Nanobody substitutions at a helix and loop site on a YfcL family protein

The site on this YfcL family protein from Colwelliaceae posed a mixed chemical problem. Its helices and loops presented aromatic and aliphatic side chains, which favor burial, alongside amides and charged groups, which need polar partners once water is displaced.

Target sequence: MLTLMQNIENLEQLFSYFDGLIELDCDDQLFASSYLRGFLEVAAVEFGTLQQPLSVALYNKVDGQLTASQAELSEQDKIFVSNFWQALKPYFYSYEQ

Starting nanobody (VHH): QVQLQESGGGLVQAGGSLRLSCAASGQTFISLGTGWFRQAPGKEREFVALILWVGGGTYYADSVQGRFTISRDNAETTVYLQMNSLKPEDTAVYYCAALSDWGDDGSLEYDYWGQGTQVTVSS

A model of the two together, with the target as the first chain:
């Protein structure tokens, strides 16, 4: 299996990855990515366009909004969202600039 | 509580290939990714490769870049290390490890480790 060497480096690439999850039989990832996309779209407005690089600042803004939202999610859905969000952290942090 | 088991090690001549497997079992989704490490006799354990569970991003040590490929089966929790163009200096015990945390300072924490599989590359 060829590893996609395409790094997820900007918001457009991240959303393209989310769009690709439809082809996988992973309902948890589809739910979590859809939920997070809304937060990312809102938070990203102050940082720029979809071409903006993924940044620690963007990560922290979304993280704060998730914490503050008092998500009306079931306990299981909170776990799915939390796990998926934590798994995205390397793509925002691997770009220490 | 993640359990990891490596397989696929063995003896191979220089220039040859091997494919290592790391099977994970136990509680799923507590791992951010799976890494491969190696340790030769008398040396410190060193990073080889990492694949992330979400997004599939990969990282390689400079010494293996272009020769080794890490991959995974999306339907199962098995991670592979395809090792091509093997050299005697690749001889080591290879360990897989579950990445449990990616710190705010960029530090990586691996909480679960396999028992290791020996790879020996002869001249």
């Amino acid at each position: 299996m060829l590893t996609l060497m395409q790094n997820i480096e900007n918001l457009e690439q991240l959303f393209s990855y989310f769009d690709g999850l439809i082809e996988l039989d992973c309902d948890d990832q589809l739910f979590a990515s859809s939920y997070l996309r809304g937060f990312l779209e809102v938070a990203a407005v102050e940082f720029g366009t979809l071409q903006q690089p993924l940044s620690v600042a963007l990560y922290n803004k979304v993280d704060g909004q998730l914490t503050a939202s008092q998500a009306e999610l079931s306990e299981q859905d909170k776990i799915f969202v939390s796990n998926f969000w934590q798994a995205l952290k390397p793509y925002f942090y691997s770009y220490e600039q | 509580q993640v359990q990891l088991q490596e397989s696929g090690g063995g003896l191979v001549q220089a220039g040859g290939s091997l494919r290592l497997s790391c099977a994970a079992s136990g509680q799923t989704f507590i791992s951010l990714g799976t890494g491969w490490f190696r340790q030769a006799p008398g040396k410190e354990r060193e990073f080889v490769a990492l694949i992330l569970w979400v997004g599939g991003g990969t990282y390689y040590a400079d010494s293996v870049q272009g020769r080794f490929t890490i991959s995974r089966d999306n339907a199962e929790t098995t991670v592979y290390l395809q090792m091509n163009s093997l050299k005697p200096e690749d001889t080591a015990v290879y360990y897989c490890a579950a990445l449990s945390d990616w710190g705010d300072d960029g530090s990586l924490e691996y909480d679960y480790w396999g028992q290791g599989t020996q790879v020996t590359v002869s001249s």

All structures and binding effects were computed, not measured, with a model scoring each interface. Each mutant was made from, and compared with, the best design up to that point, called the template. Substituted residues always belong to the binder, and numbering is sequential along each chain rather than following an antibody scheme.

1. The first mutant combined F29L and L32F in CDR1 with L52K and T58R in CDR2. L32 had packed against target Q86 and A87, and L52 against target P90 and Y91, while F29 only grazed target N83 and T58 grazed target T3 and M5. The mutant scored far below the template and could not be placed reliably on the target. A charged lysine in a nonpolar contact was a plausible cause, although the four effects could not be separated.

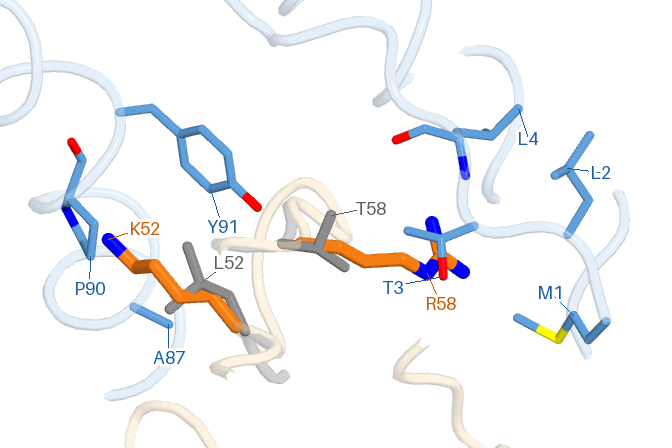
T58R and L52K overlaid on the template's pose near target T3, L4, P90 and Y91, with old side chains in gray, new ones in orange and target residues in blue. In every panel, a dashed line is a polar contact in that particular model; the text follows the consensus of the predictions, so the two can differ.

2. G103S added a small polar side chain in CDR3, where the glycine had lightly touched target K89 and Y93. It scored below the template, and its binding mode was uncertain. Such light contacts explained little, but the loop may have needed a backbone shape that glycine adopts most easily.

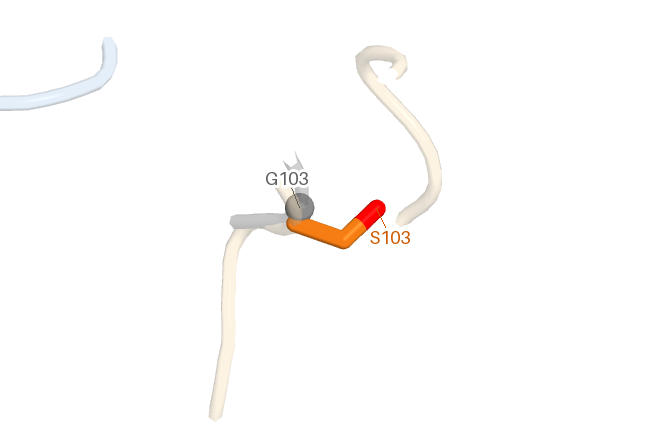
G103S, with no target residue near enough to be drawn.

3. L52P replaced the CDR2 leucine that lay against target P90 and Y91. The score fell far below the template's, and no dependable pose emerged. Proline lacks both leucine's reach and a backbone NH, so it probably gave up packing while distorting the start of the loop.

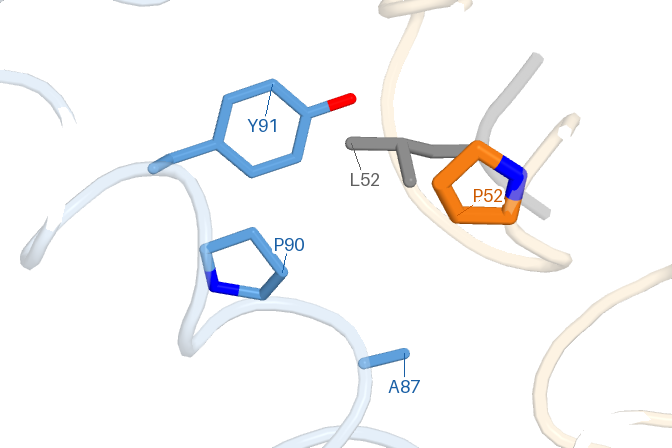
L52P beside target A87, P90 and Y91.

4. G56M put a long side chain on a CDR2 glycine whose backbone had hydrogen-bonded to target Y91. This mutant scored far below the template, with no well-defined position on the target. Methionine may have crowded the turn or bent its backbone away from the tyrosine.

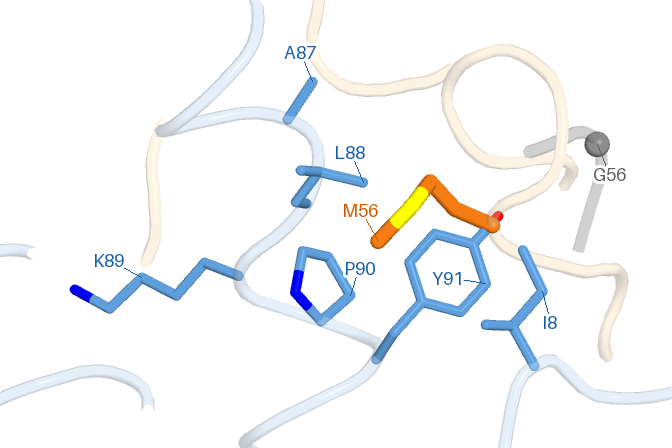
G56M overlaid on the template's pose, with target I8 and A87 through Y91.

5. F29Y, L52F, G55L and D104S spanned all three CDRs. F29 had brushed target N83, L52 had rested on target P90 and Y91, and the G55 backbone had hydrogen-bonded to target Y17. D104 had formed a salt bridge with target K89 and a hydrogen bond with target Y93. Together they scored far below the template and left the pose unresolved. Added bulk in CDR2 and loss of the charge pair were both possible causes.

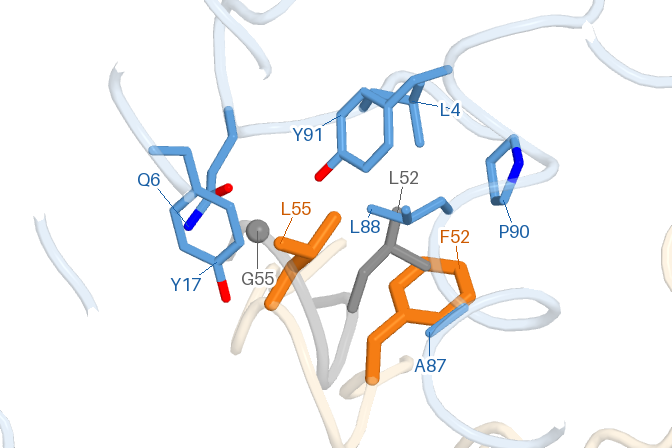
G55L and L52F near target L4, Y17, P90 and Y91.

6. F29Y, I30D and L32I in CDR1 were joined by L108V in CDR3. F29 had grazed target N83 and L32 had packed against target Q86 and A87, whereas I30 and L108 had no consistent partner. The mutant scored above the template and replaced it, carrying all four substitutions forward. I32 now lay against target A87 and P90, V108 met target Y95, and binder W102 gained packing against target K89. D30 lightly touched target N83, and Y29 made no lasting contact. The β-branched side chains may have fitted the nonpolar surface better, but no single substitution could be credited.

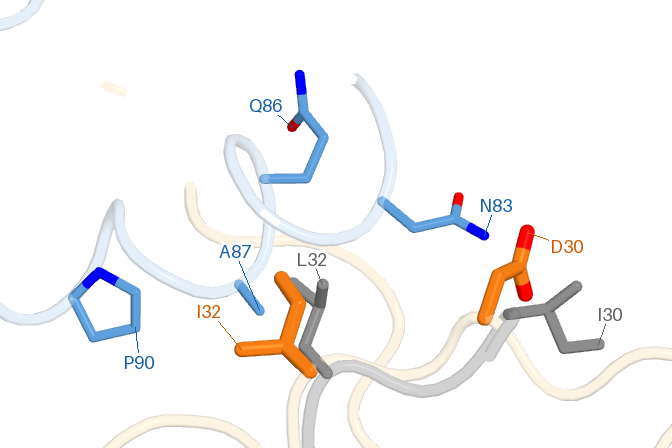
L32I and I30D beside target N83, Q86, A87 and P90.

7. V54I, G55L, T58V and Y59L all fell in CDR2. V54 had nestled among target Y17, F84, A87 and L88, and Y59 had covered target L2, T3, L4 and Y95. The backbones of V54, G55 and T58 had hydrogen-bonded to target Y91, Y17 and the M5 backbone, respectively. The combination scored far below the template and gave no trustworthy pose. Larger residues at 54 and 55 may have overfilled a close fit, while leucine at 59 offered less surface than the ring.

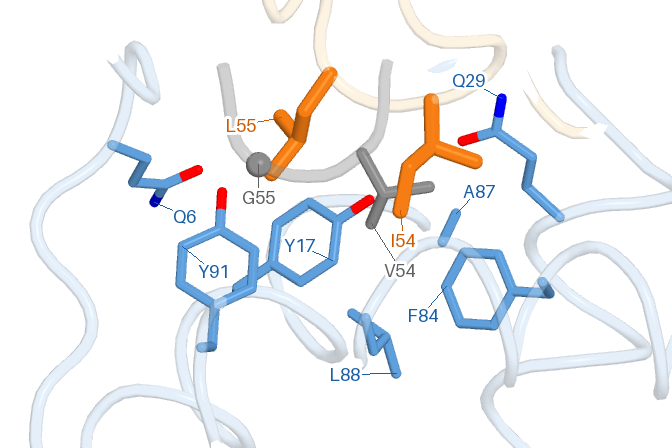
V54I and G55L among target Y17, F84, A87, L88 and Y91.

8. D105L removed a CDR3 carboxylate that had only skimmed target E96. It scored far below the template, and the complex could not be modelled with confidence. That faint contact between like charges did not explain the loss. The aspartate may instead have supported the loop's shape or its exposure to water.

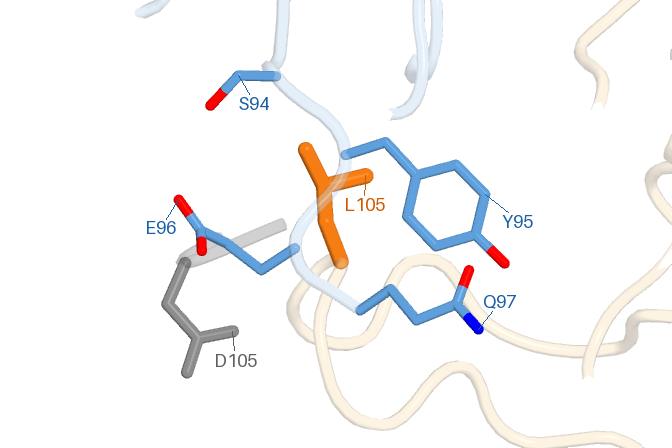
D105L overlaid on the template's pose, with target S94, Y95, E96 and Q97.

9. W102Q exchanged the CDR3 tryptophan that had packed against target K89, P90 and Y95 and made a backbone hydrogen bond to that lysine. The mutant scored far below the template and had no settled pose. Glutamine could in principle make the same backbone bond, so the missing indole surface was the likelier cause.

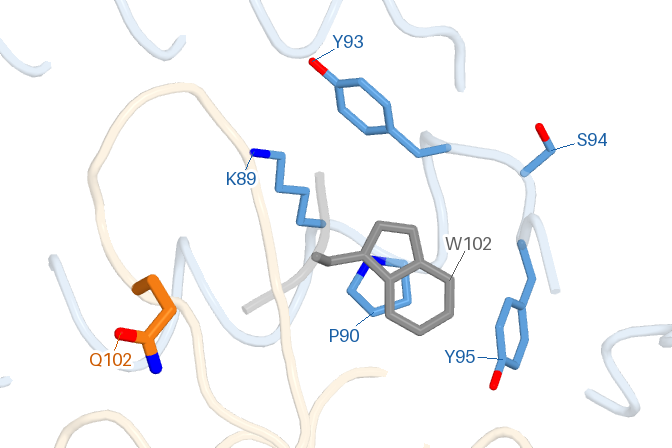
W102Q overlaid on the template's pose near target K89, P90, Y93 and Y95.

10. G103T placed a β-branched residue at the glycine that lightly touched target K89 and Y93. Its score came out far below the template's. T103 kept only a marginal contact with target K89. Taken with the serine mutant, this suggested a need for glycine's backbone freedom, which threonine would restrict even more than serine.

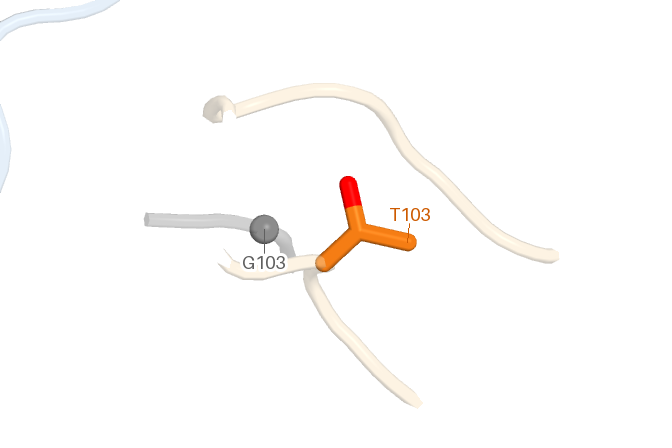
G103T, with no target residue within drawing range.

11. D101N turned a CDR3 carboxylate with no regular target contact into a neutral amide. The mutant scored above the template and took its place. N101 formed a hydrogen bond with target Q86. Asparagine can donate as well as accept hydrogen bonds, which may have suited the glutamine, and removing a charge from an acidic loop could also have helped.

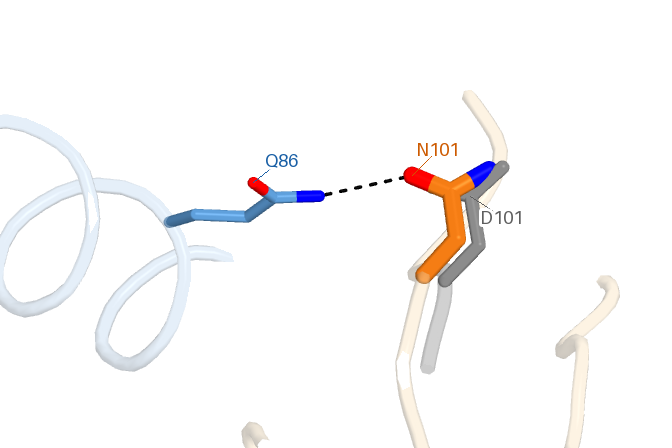
D101N beside target Q86.

12. T34I made a CDR1 position more hydrophobic, where the threonine had no persistent contact with the target. This mutant scored above the template and became the new one. I34 had no persistent contact either, so the interface did not account for the gain. Better packing within the nanobody was one possibility.

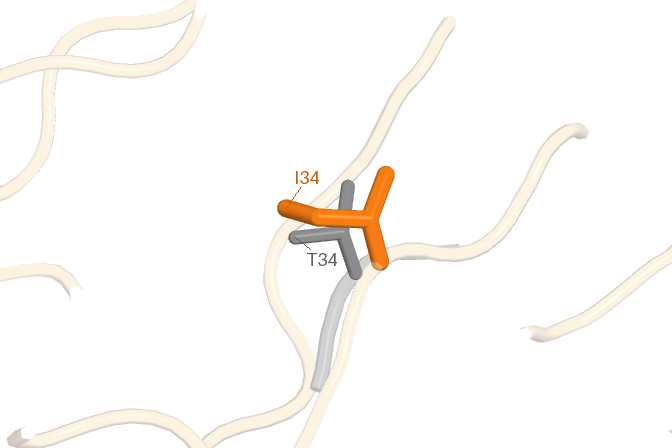
T34I, with no target residue close enough to appear.

13. D104L swapped the CDR3 aspartate that paired with target K89 for a nonpolar residue of similar shape. The result scored far below the template. L104 packed against target Y93, but the salt bridge was gone. The new hydrophobic contact apparently could not make up for leaving the lysine without its countercharge.

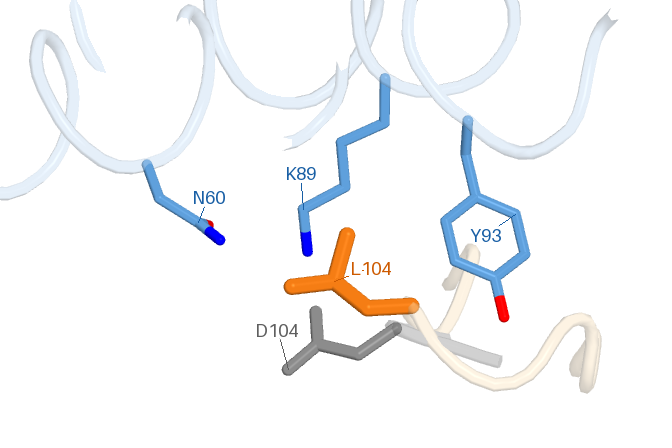
D104L with target N60, K89 and Y93.

14. Y59I replaced the CDR2 ring that had stretched across target L2, T3, L4 and Y95. It scored far below the template. I59 held on to target L2 and L4 but lost T3 and Y95, although binder L52 picked up packing against target L4. Tyrosine's length and flat face probably let it bridge the target's two terminal segments in a way that isoleucine could not.

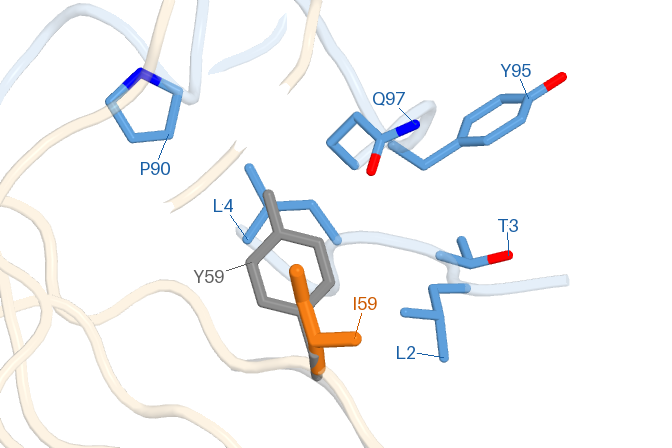
Y59I near target L2, T3, L4 and Y95.

15. Y29N, G57Y, Y59V and D105Y were made together. Y29 and D105 had brushed target N83 and E96, respectively, the G57 backbone had hydrogen-bonded to target Y91, and Y59 had lain across target L2, T3, L4 and Y95. The mutant scored far below the template, and its placement was unreliable. Positions 59 and 105 had each been sensitive alone, so the drop could not be assigned to the added bulk at 57.

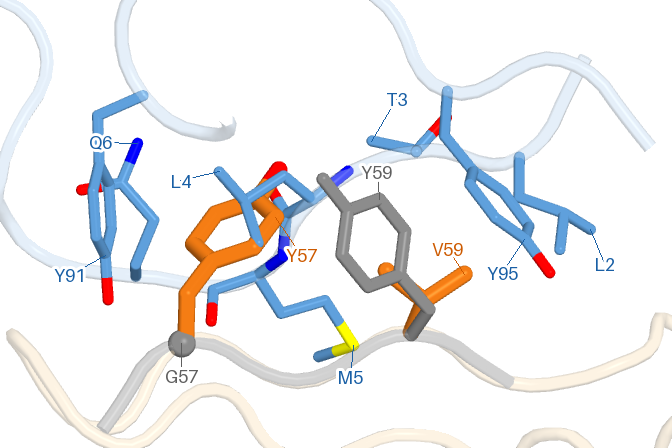
G57Y and Y59V overlaid on the template's pose, with target L2 through Q6, Y91 and Y95.

16. I32L restored the original CDR1 leucine alongside L52F, G55L and Y110I. I32 had contacted target A87 and P90, and L52 target P90 and Y91. The G55 backbone had bonded to target Y17, and Y110 in CDR3 had just reached target Y95. This set scored far below the template, with no convincing pose. It shared L52F and G55L with mutant 5, which suggested crowding in CDR2 without proving it.

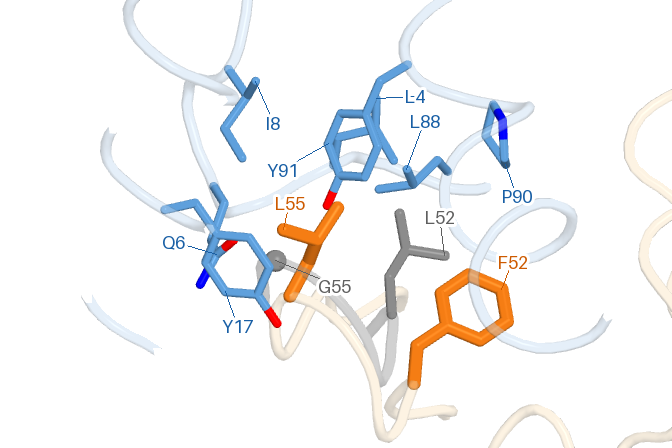
G55L and L52F near target Y17, L88, P90 and Y91.

17. L52F alone enlarged the leucine that sat against target P90 and Y91. The mutant scored far below the template. F52 kept both partners and added target L4, but binder I32 lost its packing against target P90. The ring may have shifted the neighboring loop out of place. Along with the proline and lysine mutants, this pointed to a need for leucine's size and shape as well as its hydrophobicity.

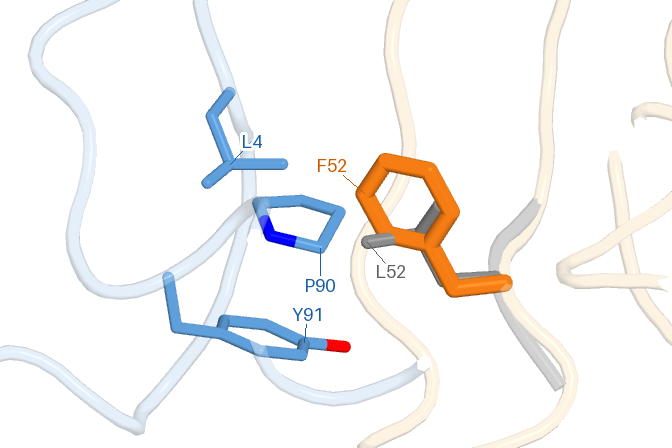
L52F with target L4, P90 and Y91.

The best design overall was mutant 12, which carried F29Y, I30D, L32I, T34I, D101N and L108V. It scored far above the starting nanobody, and its interface was predicted with moderate confidence.

Final sequence: QVQLQESGGGLVQAGGSLRLSCAASGQTYDSIGIGWFRQAPGKEREFVALILWVGGGTYYADSVQGRFTISRDNAETTVYLQMNSLKPEDTAVYYCAALSNWGDDGSVEYDYWGQGTQVTVSS

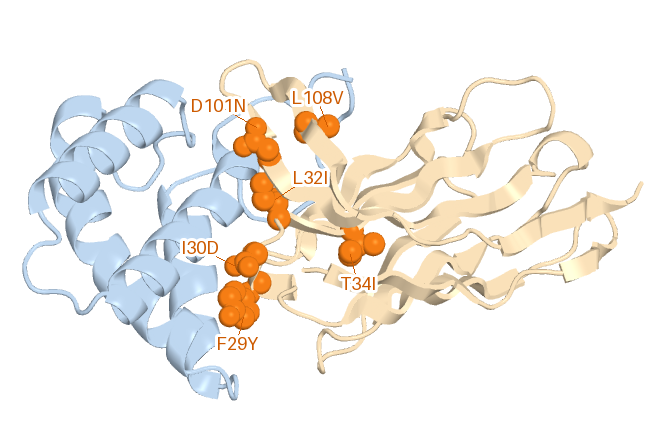
The whole final complex, with the target in pale blue, the binder in pale orange and side chains that differ from the start as orange spheres.

The predictions favored a compact CDR2 fitted closely to the target's helical surface. That meant leucine at 52 against target P90 and Y91, valine at 54 among target Y17, F84, A87 and L88, and glycines at 55 to 57 offering backbone hydrogen bonds to target Y17 and Y91. Of positions 54 to 57, only 56 was tested alone. Tyrosine was preferred at 59, where it linked target L2, T3 and L4 with Y95. The target's N-terminal segment was also held at M5 by the binder's T58 backbone and framework Y60 and Q65, and at L2 by binder F47.

In CDR3, the predictions favored a broad aromatic side chain, W102, over target K89, P90, Y93 and Y95, followed by glycine at 103, a carboxylate at 104 for target K89, and aspartate at 105. Binder G106 paired its backbone with that of target E96. The β-branched I32 and V108 supplied further packing, and D30 hydrogen-bonded to target N83 in the final model, although these three were supported only as part of a group. I34 and N101 each improved predicted binding, yet neither held a steady target contact in that model, where the bond to target Q86 no longer appeared.

The predictions argued against adding bulk to the loop glycines, placing proline, an aromatic ring or probably a charge at 52, removing the rings at 59 and 102, and making 104 or 105 hydrophobic. New nonpolar contacts did not improve predicted binding when they came at the cost of the salt bridge or the packing around target P90.